User: A phenylalanine sits on a helix at this site on the anti-sigma factor antagonist from Micrococcales. How does a 68-residue minibinder meet it?

Target: MDTPLATLRPTPSAEVHTSPSHTILTLRGEIDAASAPDFAAAVTAAEQAARPTTVHAGAVTFMDSSGIALLARLATRTPGRLRLVDPPEVVQFLLSVTRIGDMVEIVAGGDSAT

Starting binder: GRVRVRRVSMPSFDPERGEATVESEEEVEIDRSSLPDPIEVDGRPLYVRARLEDGGRELTMTIYELLN

Expert: That is the target's F93, contacted by binder residues including M10, F13, M61 and I63. Beside it, the binder's sixth strand makes backbone hydrogen bonds along the target's T61 to S65, and the target's E30 and R99 provide salt bridges. All structures and outcomes here are model predictions, plausible but untested by experiment.

User: What does M10→V + L52→Q do to the binder?

Expert: It ranks better and becomes the incumbent. V10, on the first strand, still touches the target's F93. Q52, on the sixth, keeps leucine's backbone bond to target T61 and contact with V90, and now also rests against T61. A polar amide may suit that threonine, though either change could explain the gain.

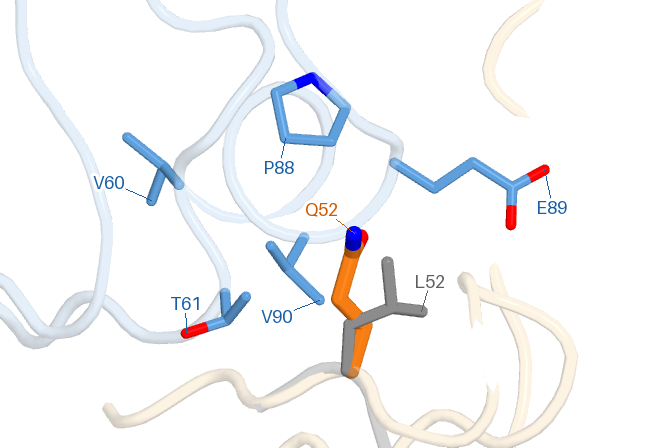
L52→Q near target T61 and V90, with the old side chain gray, the new one orange and target residues blue. Dashes in these pictures mark polar contacts in a single prediction; a bond that most other predictions lack is treated as absent in the text.

User: And P36→M + A50→L?

Expert: This variant ranks far worse, and the model cannot place it reliably. In the incumbent, loop residue P36 touches target D64, while A50 bonds to the backbone of target M63 and nestles against V90 and L94. Leucine may be too bulky there, although the loop change could contribute.

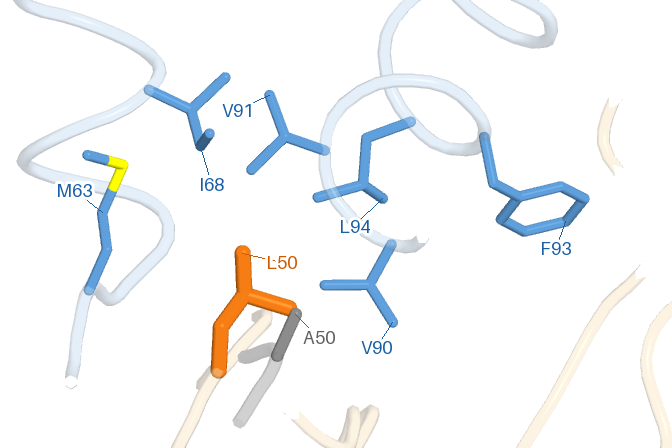
A50→L among target M63, V90, F93 and L94.

User: What about F13→Y + G18→K?

Expert: It is superior by the score, so both changes carry forward. On the second strand, Y13 meets the same target residues as phenylalanine: Q92, F93 and S96. On the third, G18 grazes target S96, whereas K18 has no lasting contact. Tyrosine's hydroxyl could suit these partly polar surroundings, but the contacts do not explain the improvement.

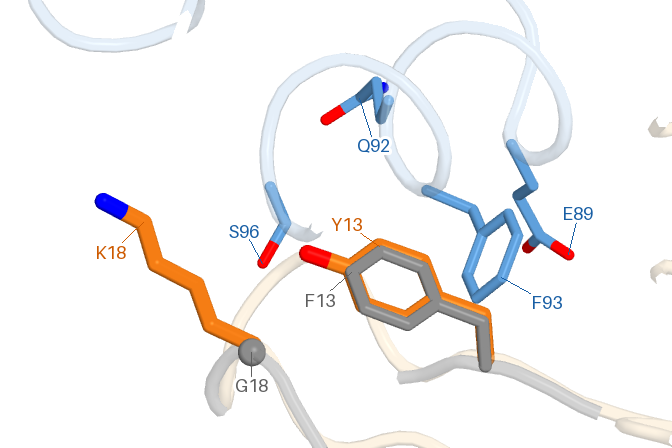
F13→Y + G18→K beside target Q92, F93 and S96.

User: How does V41→H + L59→F fare?

Expert: It ranks worse than the incumbent. H41, on the fifth strand, retains valine's contact with target T98, bonds to its backbone and reaches R99. F59, on the seventh, adds target V90 to E89. Meanwhile, target V97 trades binder L46 for I63. The larger rings may disturb the fit despite their added contacts.

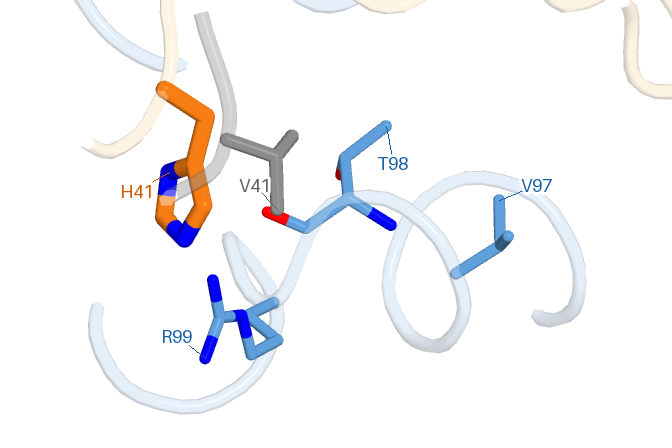
V41→H beside target V97, T98 and R99.

User: What happens with R51→L + Q52→Y?

Expert: The pair is far inferior by the score, with no dependable binding arrangement. The incumbent's R51 lies against target F62 and forms a salt bridge with E30, which leucine cannot do. Tyrosine may also fit poorly where Q52 meets target T61 and V90.

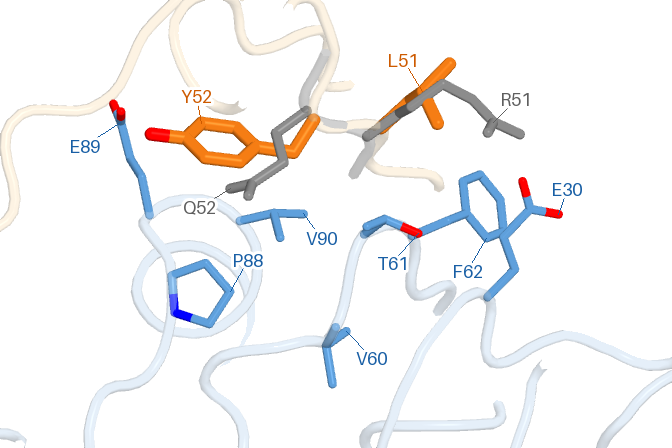
R51→L + Q52→Y with target E30, T61, F62 and V90.

User: And Y47→V + M61→V?

Expert: That ranks far worse. Position 47, on the sixth strand, only brushes target S65 either way, and V61, on the seventh, still reaches target F93. However, binder V10 loses F93, and Y13 loses target Q92 and S96. Shorter side chains may weaken the support for the binder's sheet, shifting its neighboring contacts.

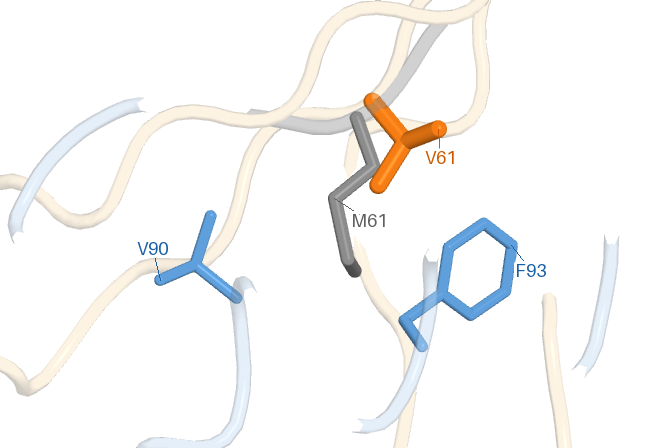
M61→V near target V90 and F93.

User: Where does A20→L + L59→D land?

Expert: It is inferior by the score. L20, on the third strand, packs against target F93, which alanine scarcely reaches. D59 gains target V90 but puts a negative charge near E89, where leucine offers a neutral contact. Repulsion plausibly outweighs the extra packing.

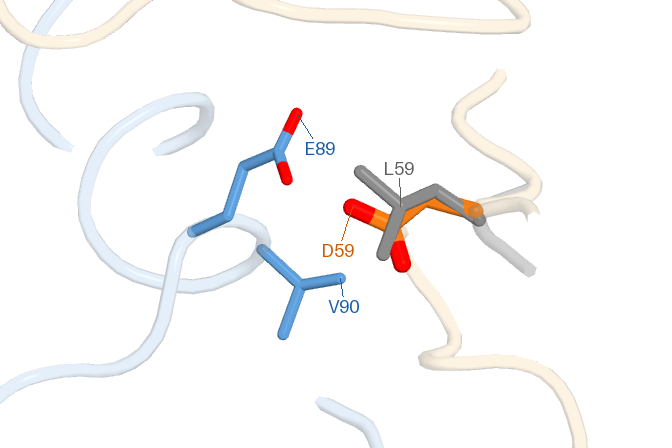
L59→D next to target E89 and V90.

User: What about D37→T + R49→D?

Expert: It ranks far worse, and its position on the target is uncertain. The incumbent's loop residue D37 hydrogen-bonds with target S65 and S66 through its backbone, while sixth-strand R49 leans on F62. Threonine could reshape the loop, and aspartate brings a short, acidic side chain toward the target's D64.

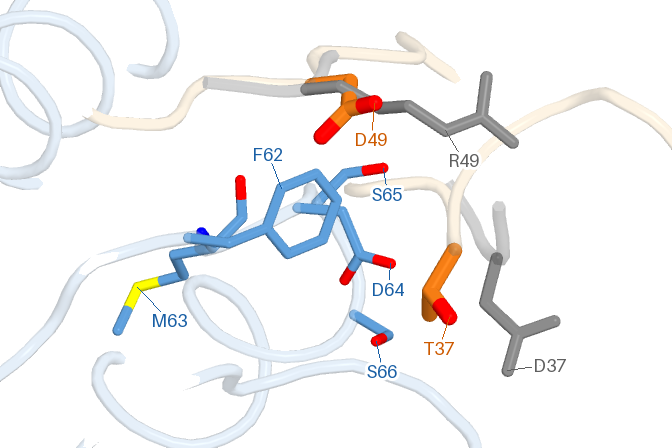
D37→T + R49→D, overlaid on the incumbent's pose, with target F62, D64, S65 and S66.

User: And P15→V + P36→F?

Expert: The two designs rank about level, and the incumbent stays. Both loop positions keep their target partners: E89 and Q92 for V15, D64 for F36. Binder R49 also picks up D64. Neither proline appears essential, and tolerance of a large residue at 36 points toward A50→L as the earlier problem.

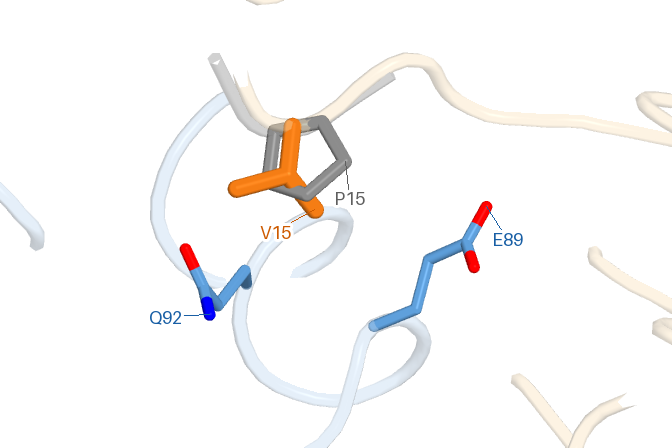
P15→V beside target E89 and Q92.

User: How about V48→W + R49→V?

Expert: This is far inferior by the score, and no reliable complex emerges. The incumbent's V48 hydrogen-bonds to target S65 through its backbone and fits against S65 and L94. Tryptophan could push the paired strands apart, while valine at 49 gives up arginine's long reach over target F62.

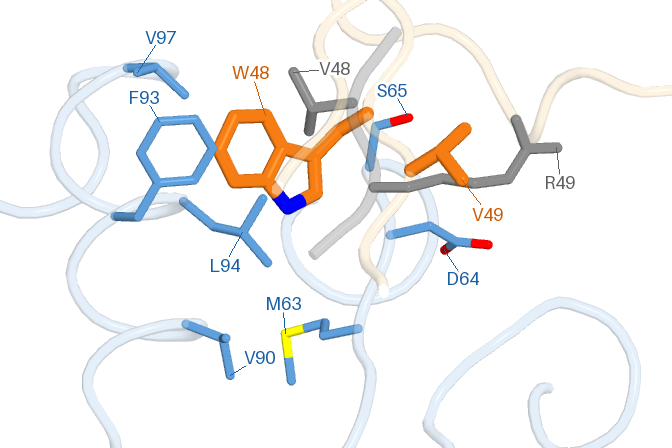
V48→W + R49→V, overlaid on the incumbent's pose, with target M63, D64, S65 and L94.

User: What does P15→Y + V41→Q give?

Expert: A variant that ranks far worse. Y15 extends proline's target contacts from E89 and Q92 to F93 and S96, while binder Y13 loses Q92, suggesting that the tyrosines compete. Q41 exchanges valine's packing on target T98 for contact with R99 and a bond to V97's backbone. As with histidine, a new hydrogen bond at 41 accompanies a poorer result.

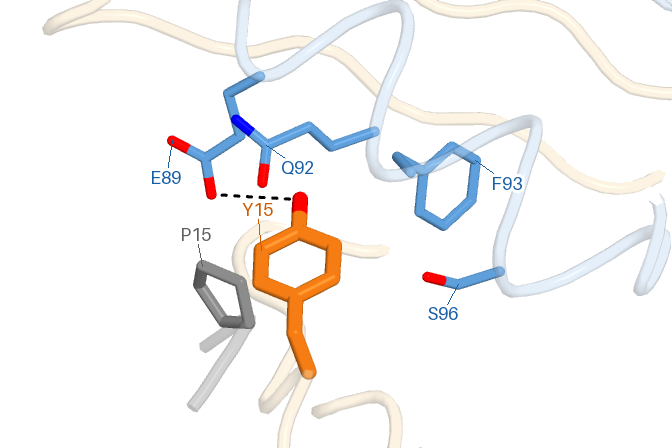
P15→Y near target E89, Q92, F93 and S96, with the old binder overlaid on the new pose.

User: And D42→N + Q52→N?

Expert: It ranks worse. Neutral N42 loses the loop's salt bridge to target R99 and hardly reaches it. N52, shorter than glutamine, keeps its backbone bond and packing with target T61 but loses V90. Either loss could matter.

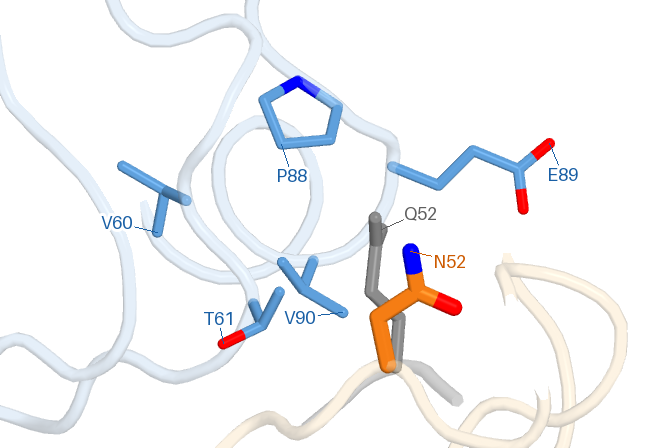
Q52→N near target T61 and V90.

User: How does Y13→F + R51→A compare?

Expert: By the score, it is inferior. F13 keeps tyrosine's target partners and adds packing and a backbone hydrogen bond to E89, which binder P15 no longer touches. A51 still meets target F62 but cannot pair with E30. The missing salt bridge is a plausible cause, though the reversal at 13 may count too.

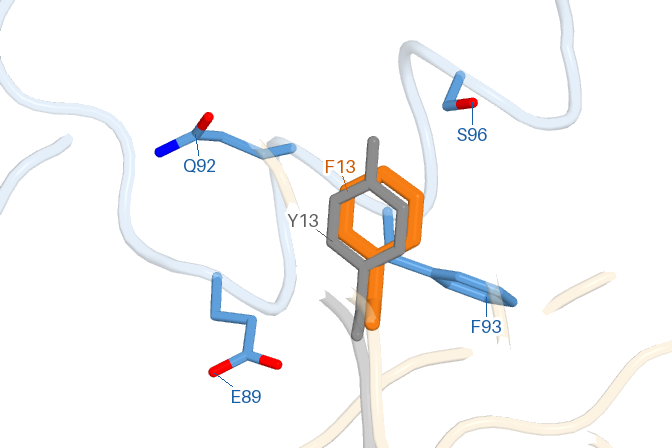
Y13→F beside target E89, Q92, F93 and S96.

User: What about Y13→L + A50→G?

Expert: The combination ranks far worse. L13 holds target F93 but loses Q92 and S96. G50 preserves the backbone bond to target M63, yet has no methyl group to meet V90 and L94, and glycine can destabilize a strand. Binder P15 also loses its contacts, and new bonds from binder Q52 to the backbones of target E89 and V90 apparently cannot compensate.

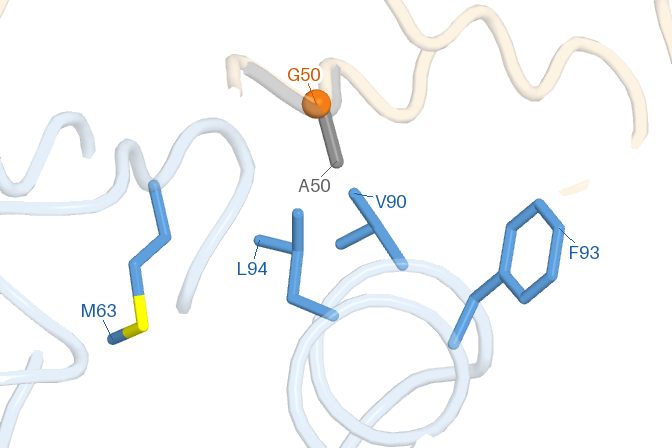
A50→G near target M63, V90, F93 and L94.

User: And R49→E + I63→R?

Expert: It is far inferior by the score, with no trustworthy placement. Glutamate replaces the arginine lying on target F62 and could repel nearby D64. On the seventh strand, arginine introduces a charge where I63 makes a nonpolar contact with target F93, which is probably costly.

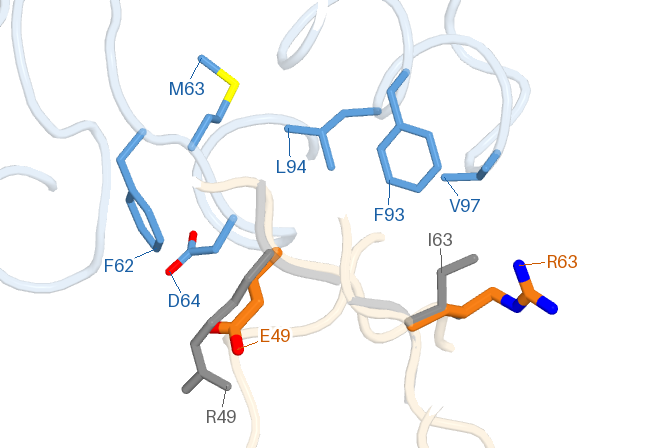
R49→E + I63→R, overlaid on the incumbent's pose, with target F62, D64, F93 and V97.

User: What comes of V10→E + R49→V?

Expert: It ranks far worse. Charged E10 loses valine's contact with target F93, while binder Y13 loses target Q92 and S96, and binder P15 loses E89. V49 still touches target F62. Glutamate seems ill-suited to the nonpolar cluster, but every variant replacing R49 also fares badly, always alongside another change, so the blame is unresolved.

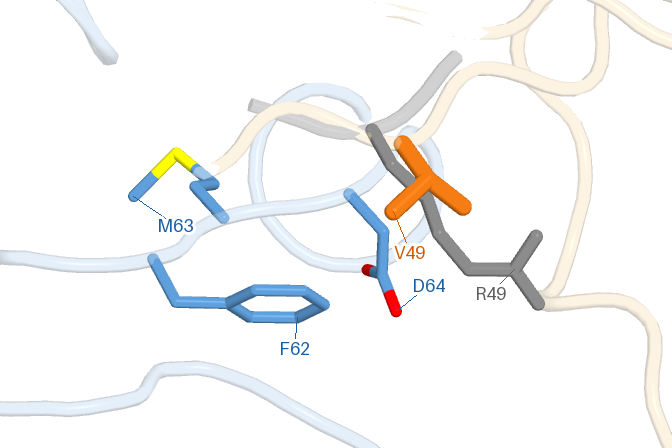
R49→V beside target F62, M63 and D64.

User: Which design is best overall?

Expert: The incumbent, carrying M10→V + F13→Y + G18→K + L52→Q, ranks far better than the start and has a confidently predicted interface.

Its sequence: GRVRVRRVSVPSYDPERKEATVESEEEVEIDRSSLPDPIEVDGRPLYVRARQEDGGRELTMTIYELLN

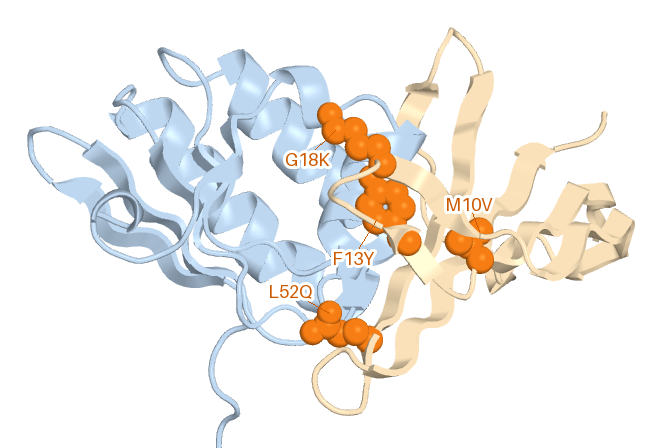
The whole final complex, with the target pale blue, the binder pale orange and side chains that differ from the start as orange spheres.

User: So what does this target want from a binder?

Expert: The predictions favor a strand paired along the target's T61 to S65, with compact nonpolar side chains at binder positions 48 and 50 facing the target's L94 and V90. Valine and alanine serve there, and glutamine at 52 spans target T61 and V90. Around target F93, they favor nonpolar residues at binder 10, 61 and 63, with an aromatic at 13 that also reaches target Q92 and S96.

The favored design also keeps binder R51 opposite target E30, D42 opposite R99, and R49 against F62. Its D37 backbone holds target S65 and S66, while its nonpolar I39, V41 and L46 cover the target around I68, V97 and T98.

Because changes come in pairs, individual preferences remain inferences. Still, the predictions argue against bulk at binder 48 or 50, glycine at 50, charges beside target F93, acids near target E89 or D64, and giving up salt bridges or snug packing for extra contacts elsewhere.